# Minibinder design against translation initiation factor IF-3

The target was translation initiation factor IF-3 from the Terrabacteria group.

Target sequence: MMINDAIRAKEVLLIGNDGQQFGVKPLREALFIAQKEGLDLVMIAPTATPPVCKLLDYSKYRYEMQRKAKEAKKNQKIVELKEIRLTAVIDTHDFETKVRNGIKFLEHGDKLKISVRLPNRAPAILVQQGREVLTNFATKCALVGDPEKPIAHEGRFLSQILAPKKK

Starting binder: GPDDDDDDDDAWDAEQERRRREREEREEEEQFERMFEEVFQDDIDEIQALYARGLEAEGNAQLAAFWRKFEAYMRS

Predicted starting complex, target first:
Amino acid sequence: MMINDAIRAKEVLLIGNDGQQFGVKPLREALFIAQKEGLDLVMIAPTATPPVCKLLDYSKYRYEMQRKAKEAKKNQKIVELKEIRLTAVIDTHDFETKVRNGIKFLEHGDKLKISVRLPNRAPAILVQQGREVLTNFATKCALVGDPEKPIAHEGRFLSQILAPKKK
Amino acid sequence: GPDDDDDDDDAWDAEQERRRREREEREEEEQFERMFEEVFQDDIDEIQALYARGLEAEGNAQLAAFWRKFEAYMRS
Repeated sequence: MMINDAIRAKEVLLIGNDGQQFGVKPLREALFIAQKEGLDLVMIAPTATPPVCKLLDYSKYRYEMQRKAKEAKKNQKIVELKEIRLTAVIDTHDFETKVRNGIKFLEHGDKLKISVRLPNRAPAILVQQGREVLTNFATKCALVGDPEKPIAHEGRFLSQILAPKKK
Repeated sequence: GPDDDDDDDDAWDAEQERRRREREEREEEEQFERMFEEVFQDDIDEIQALYARGLEAEGNAQLAAFWRKFEAYMRS
């Protein structure tokens, strides 16, 4: 969101806090008016020419914007990315608990990133054990999710993303 | 022993939670921007066309109407 000093334009079409019309104003003048009134200058229509800006309390506006976005999410399914972290030497009970949680995430339609954090200077056998943990996890989730890509090794982490199957 | 990585795990978890929150906030802003365009882009285009034609009084009237529509939308 472009606000105050982040705005880049020569002129703006300015709307006051109470709906007062200021018309087209040079950016410098719009910023001065905002400062004088103790408000923020917020670019609400950046693609317009000139851009449309409004004087408002940005914290309040952001709250209202987030509320509207959350209401729209309620009416549509949005895929989230959940993460479950494992170790290369995870015991059976903890493994099964995490698989059960992973299945729940996939059943809800979320993507699942499964990862193994390797210790510093992990020997090759421990890296292979970590790959086996991730492979076994994906196998246990196979009814509800599929790997998107092979296991990735990035820094100290082995990871893989499971995508939910269609319902 | 193997527990000497515990502080790194806590820092990793905290960083992942921070990144998740930032991603969620960014996604909410993007969702709102799409909704705003769906509802108001035609109104904005009309206002801009009036000003481009030099019809300032008509542009001001439509901008006032847009503001009332926008306020009602935000309260709904």

All structures here were predicted, and the binding outcomes were computed from them rather than measured.

## 1. Ile44→Val

Ile44, in the binder's first helix, rested against target Ala45, Ala48 and Val52. Under Ile44→Val, predicted binding was worse, so the starting design remained the current lead. The variant could not be placed reliably on the target. Valine is one carbon shorter and probably filled this hydrophobic patch less well.

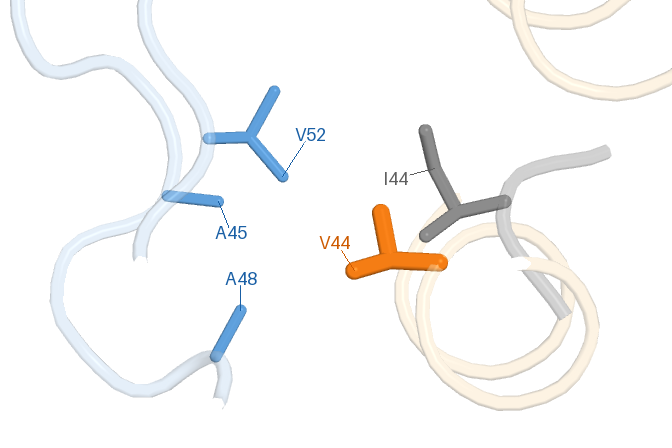
Ile44→Val near target Ala45, Ala48 and Val52, with the old side chain gray, the new one orange and target residues blue. Only one of the repeated predictions is pictured each time, with dashes for its possible hydrogen bonds; the text follows the consensus of the predictions, so the two can differ.

## 2. Glu25→Leu/Phe70→Leu

Binder Glu25 formed a salt bridge with target Arg62, while Phe70, in the second helix, lay against target Tyr61. Relative to the current lead, predicted binding deteriorated, and the pair was dropped. No dependable pose emerged. Losing the charge pair, the aromatic contact or both could have been responsible.

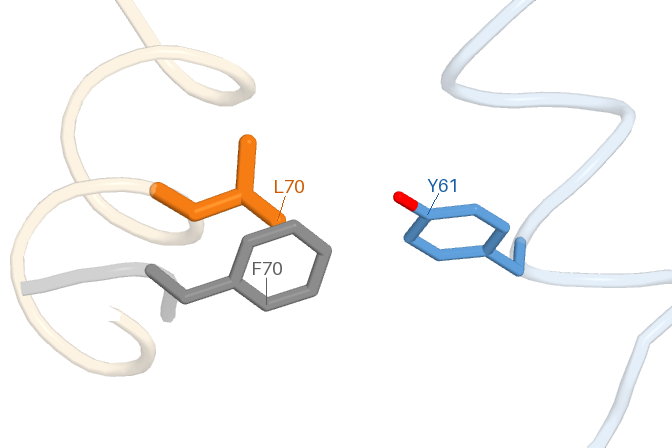
Phe70→Leu beside target Tyr61.

## 3. Ile44→Lys/Tyr51→His

Binder Ile44 covered target Ala45, Ala48 and Val52, and Tyr51 touched target Leu13. The combination was predicted to be strongly unfavorable and was discarded. Its placement was uncertain. Burying a lysine charge on a nonpolar patch was probably costly, though histidine may also have contributed.

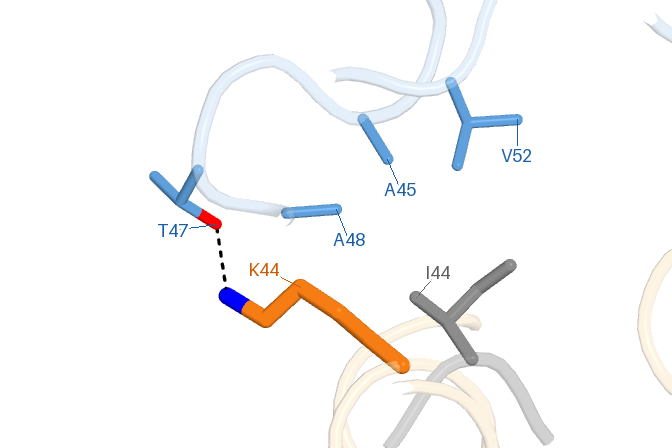
Ile44→Lys among target Ala45, Thr47, Ala48 and Val52.

## 4. Phe32→Tyr/Phe36→Tyr

Binder Phe32 leaned on target Met65 and Lys68, and Phe36 on target Ile44 and Ala45. The edits amounted to a large downgrade in predicted binding, and neither was kept. No trustworthy complex was obtained. Each added a hydroxyl, and either may have been crowded or buried without a hydrogen-bond partner.

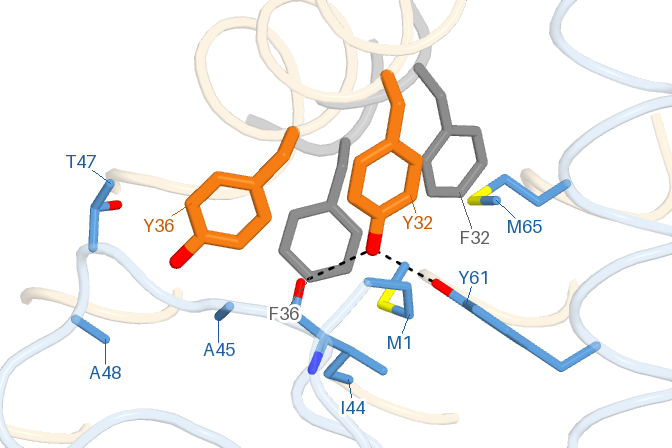
Phe32→Tyr/Phe36→Tyr with target residues including Ile44, Ala45, Tyr61 and Met65.

## 5. Phe32→His

This edit altered only the binder ring that met target Met65 and Lys68. Under Phe32→His, modelled binding was far worse, and phenylalanine stayed. The variant found no convincing pose. Histidine is smaller and more polar, which suggested that the site needed a hydrophobic side chain.

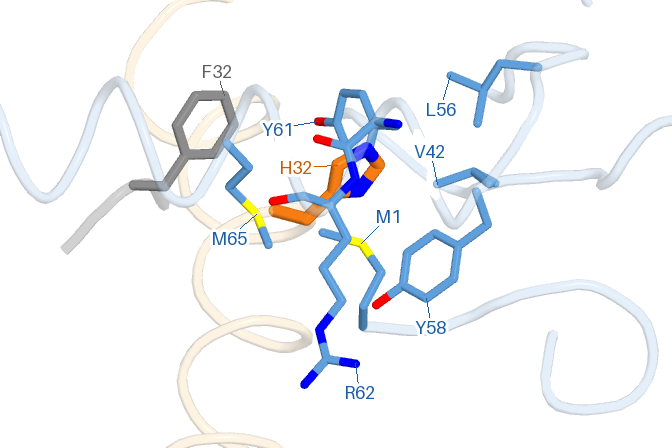
Phe32→His, laid onto the earlier design's pose, near target Tyr61, Arg62 and Met65.

## 6. Gln48→Arg

Binder Gln48 touched target Ala48 and Thr49 and hydrogen-bonded to the backbone of Thr49 and Pro50. Against the current lead, predicted binding declined, and the edit was set aside. The binding arrangement was unresolved. Long, charged arginine may have been unable to reproduce glutamine's bonds to this loop.

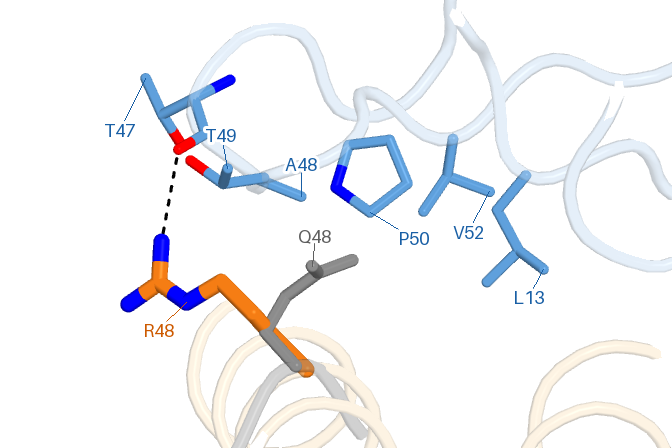
Gln48→Arg near target Leu13, Ala48, Thr49 and Pro50.

## 7. Gln16→His/Phe66→Pro

Binder Gln16 had no lasting target contact, whereas Phe66 sat against target Ile15 and Ile44. The pair was computed to be highly unfavorable and was not retained. No reliable pose resulted. Proline was the likelier cause, since it removes a large hydrophobic ring and tends to break helices, but it was not tested alone.

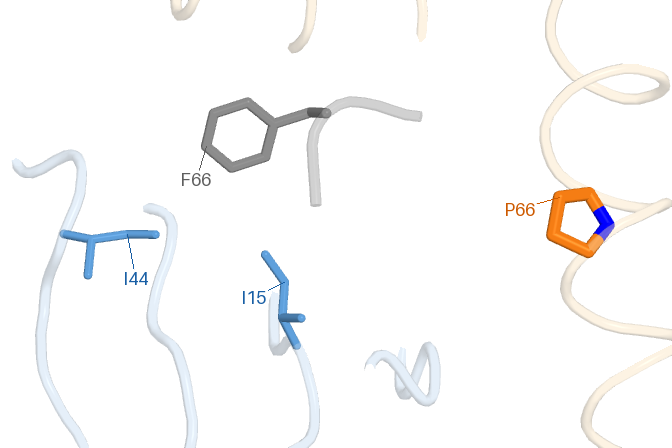
Phe66→Pro, laid onto the earlier design's pose, beside target Ile15 and Ile44.

## 8. Tyr51→Gln/Ala64→Ser

Binder Tyr51 contacted target Leu13, and Ala64 contacted target Gln21. These edits were a downgrade to predicted binding, leaving the current lead in place. The modelled complex was uncertain. Glutamine may have covered the leucine poorly, or serine may have destabilized the second helix.

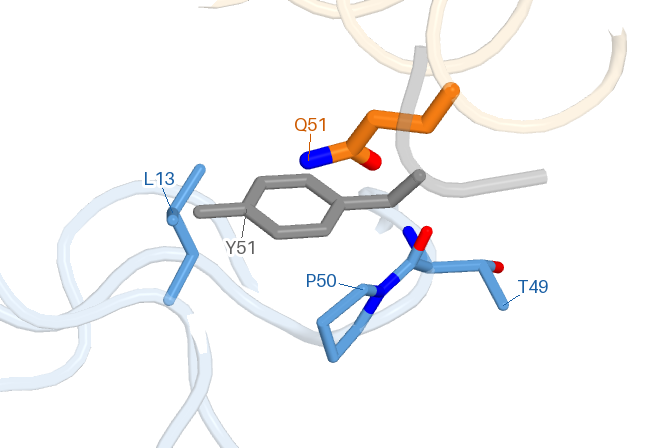
Tyr51→Gln near target Leu13, Thr49 and Pro50.

## 9. Asp5→Trp/Phe32→Met

Asp5, in the binder's N-terminal loop, made no steady contact, while Phe32 met target Met65 and Lys68. Under these edits, predicted binding was about the same, so the current lead stood.

The pose shifted, with Trp5 reaching target Arg117 and Met32 touching target Met65 and Gln66. Binder Trp67 moved from target Ile15 to Asn17 and Asp18. Methionine may have been tolerated because it is hydrophobic, although Trp5 could have masked a loss.

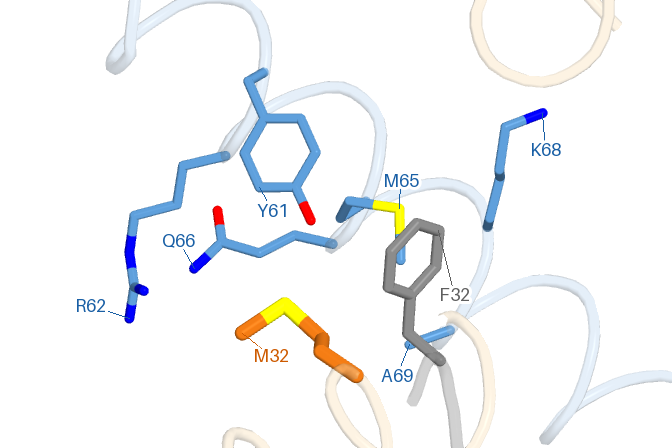
Phe32→Met near target Tyr61, Met65, Gln66 and Lys68.

## 10. Glu33→Tyr/Gln48→Tyr

Binder Glu33 had no consistent partner, and Gln48 touched target Ala48 and Thr49 while bonding to the backbone of Thr49 and Pro50. Relative to the current lead, predicted binding improved, and both edits were carried forward.

Tyr33 settled against target Met65. Tyr48 spread across target Leu13, Ala48, Thr49, Pro50 and Val52, keeping a hydrogen bond to the Pro50 backbone. Broader hydrophobic coverage with a polar anchor plausibly helped, though the two tyrosines' shares could not be separated.

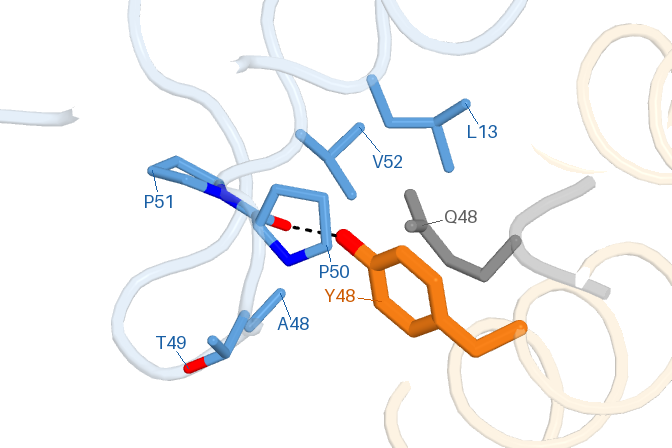
Gln48→Tyr among target Leu13, Ala48, Thr49, Pro50 and Val52.

## 11. Tyr48→Phe

Binder Tyr48 lay between target Leu13, Val52 and the Ala48–Pro50 loop, bonding to the Pro50 backbone. Removing its hydroxyl was predicted to be strongly unfavorable, so tyrosine stayed. The variant lacked a credible pose. A ring alone seemed insufficient: glutamine and tyrosine could both bond to that backbone, whereas phenylalanine's side chain could not.

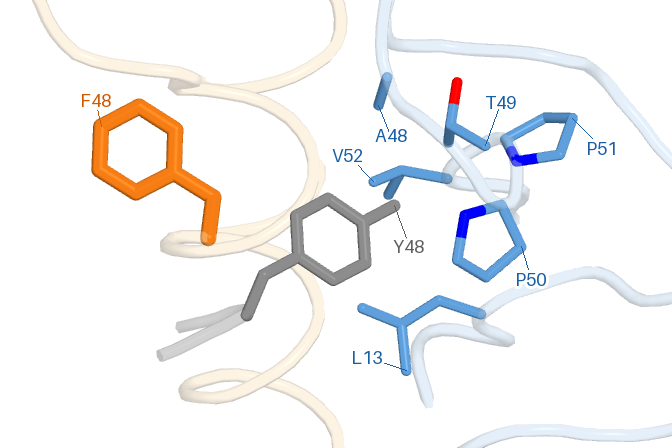
Tyr48→Phe, laid onto the earlier design's pose, near target Leu13, Pro50 and Val52.

## 12. Glu28→Tyr/Tyr73→Trp

In the current lead, binder Glu28 formed a salt bridge with target Lys73. Binder Tyr73 rested on target Lys68, with a backbone hydrogen bond to it. The pair was an upgrade to predicted binding, and this variant became the current lead.

Tyr28 lay along target Ala69, Lys70 and Lys73, while Trp73 kept both interactions with Lys68. Binder Gln31 and Met35 regained contact with target Ala69 and Lys68, respectively. Aromatic rings can cover the nonpolar stems of lysines, which may have outweighed the lost salt bridge, but neither edit was isolated.

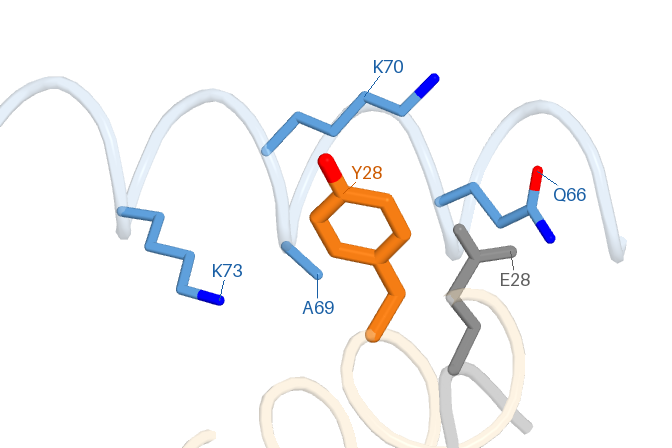
Glu28→Tyr, with the old binder laid onto the new pose, near target Ala69, Lys70 and Lys73.

## 13. Glu29→Tyr/Met74→Trp

Binder Glu29 touched target Met1 and Met65 and hydrogen-bonded to the Met1 backbone. Binder Met74 met target Tyr61 and Glu64, with a backbone hydrogen bond to Arg67. Under these edits, computed binding was much worse, and both were dropped. The binder could not be positioned with confidence. Either bulky ring may have crowded the target helix, and Glu29's hydrogen bond may have been lost.

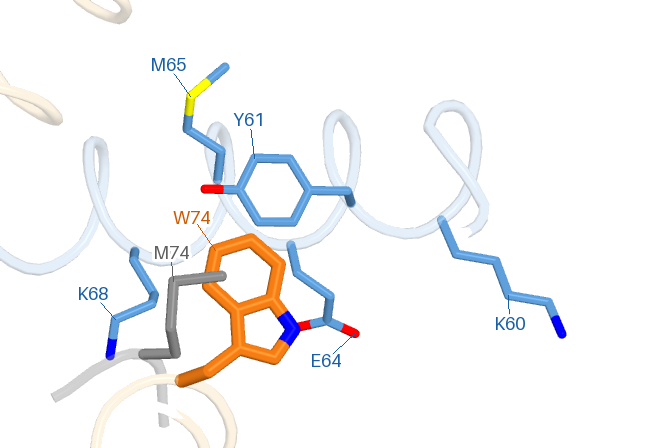
Met74→Trp near target Tyr61, Glu64, Met65 and Lys68.

## 14. Trp67→Ile

Binder Trp67 spanned target Ile15, Ile44 and Lys54. Compared with the current lead, predicted binding improved, and the edit was carried forward.

Ile67 touched only target Ile15. Elsewhere, binder Phe70 reached target Ile44, Leu63 reached target Gln21, and Gln41 hydrogen-bonded to target Thr47, while Tyr51 lost target Leu13. The smaller hydrophobic side chain probably let its neighbors seat more closely.

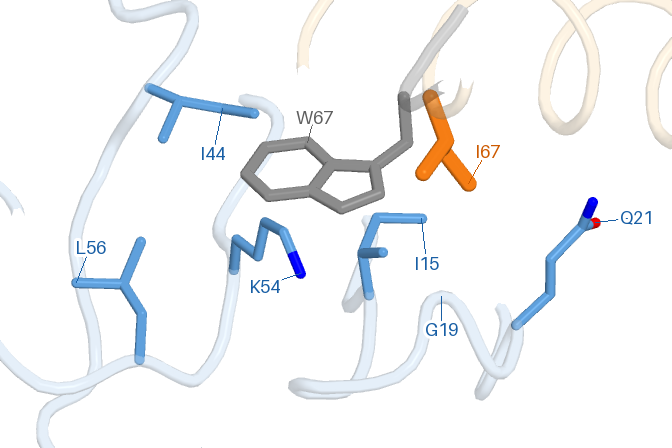
Trp67→Ile near target Ile15, Ile44 and Lys54.

## 15. Glu37→Leu/Asp45→Arg

Binder Glu37 only grazed target Thr47, and Asp45 had no stable contact. The pair had essentially no predicted effect and was not adopted. Leu37 likewise just brushed Thr47, Arg45 found no lasting partner, and binder Gln41 lost its hydrogen bond to Thr47. Both positions appeared peripheral in this model.

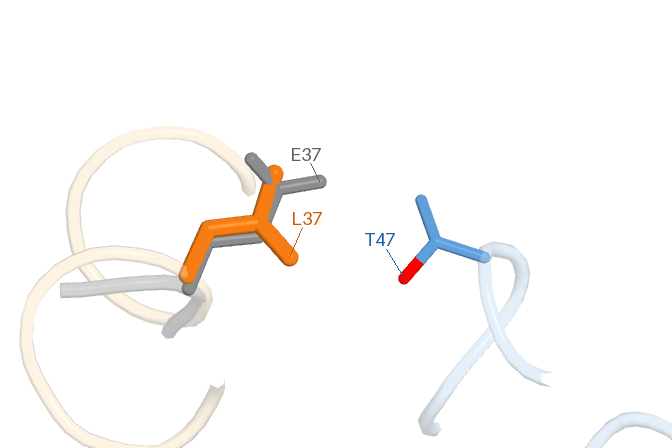
Glu37→Leu beside target Thr47.

## 16. Asp45→Arg

Here the charge of binder Asp45, which had no steady target partner, was reversed on its own. This was a large downgrade to predicted binding, and aspartate stayed. No well-defined pose was found. The contacts explained neither this result nor why the same edit was tolerated alongside Glu37→Leu.

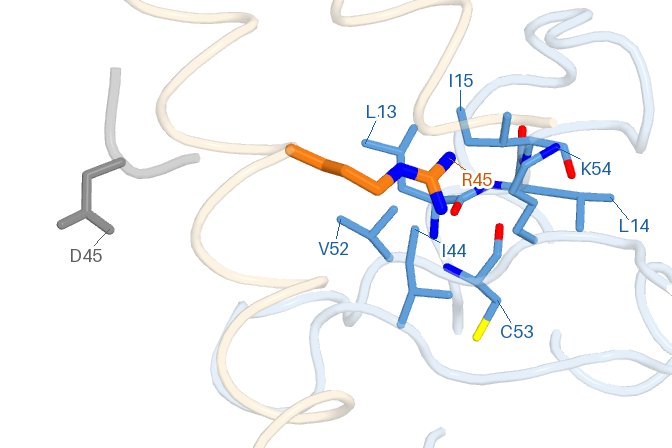
Asp45→Arg, laid onto the earlier design's pose, with target residues including Leu13, Ile15, Val52 and Lys54.

## 17. Glu71→Asp

Binder Glu71 formed a salt bridge with target Lys54. Under Glu71→Asp, predicted binding was largely unaffected, and the current lead was kept. Asp71 preserved the bridge, suggesting that flexible lysine could accommodate a shorter acid.

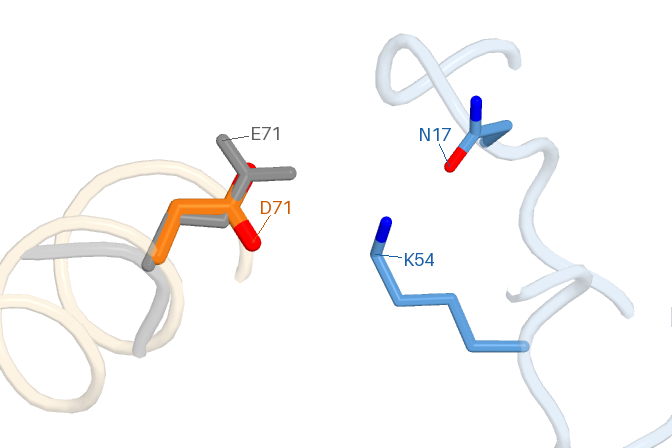
Glu71→Asp near target Asn17 and Lys54.

## Final design

The best design was variant 14, carrying Glu28→Tyr/Glu33→Tyr/Gln48→Tyr/Trp67→Ile/Tyr73→Trp. It was predicted to bind far better than the starting design, with a confidently modelled interface.

Final binder: GPDDDDDDDDAWDAEQERRRREREEREYEEQFYRMFEEVFQDDIDEIYALYARGLEAEGNAQLAAFIRKFEAWMRS

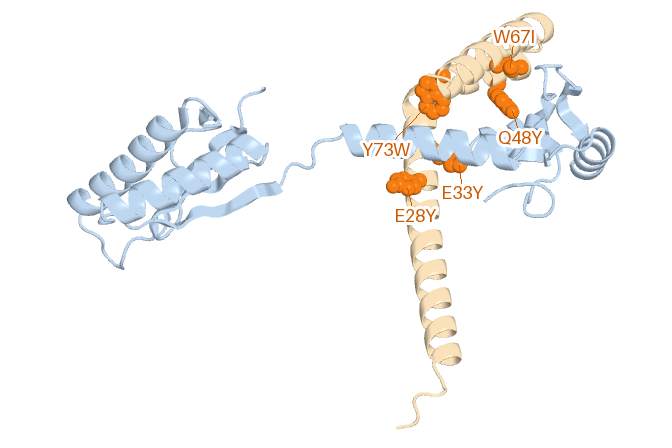
The final complex, with the target pale blue, the binder pale orange and side chains that differ from the start as orange spheres.

## What the predictions favor

The predictions favored hydrophobic coverage of two target regions: the strand surface around Leu13, Ile15, Ile44 and Val52, and the helix from Tyr61 to Ala72. On the strands, binder position 48 did best with tyrosine, combining a ring with a hydrogen bond to the target Pro50 backbone. Position 67 preferred isoleucine to tryptophan, alongside binder Leu63, Phe66 and Phe70. Binder position 44 favored isoleucine over valine in the starting design, though it made no steady contact in the final model.

Against the target helix, binder position 32 called for a hydrophobic side chain, with Met35 and Met74 adding coverage. Aromatics at binder positions 28, 33 and 73 belonged to favorable pairs, and Tyr33 ended up against target Pro46, bonded to the Met43 backbone. Binder Glu25 and either acid at position 71 supplied salt bridges to target Arg62 and Lys54.

The single edits to avoid on the binder were histidine at 32, valine at 44, arginine at 45, and arginine or phenylalanine at 48. Paired edits also argued, less directly, against proline at 66, lysine at 44, added hydroxyls at 32 and 36, and bulky rings at 29 and 74.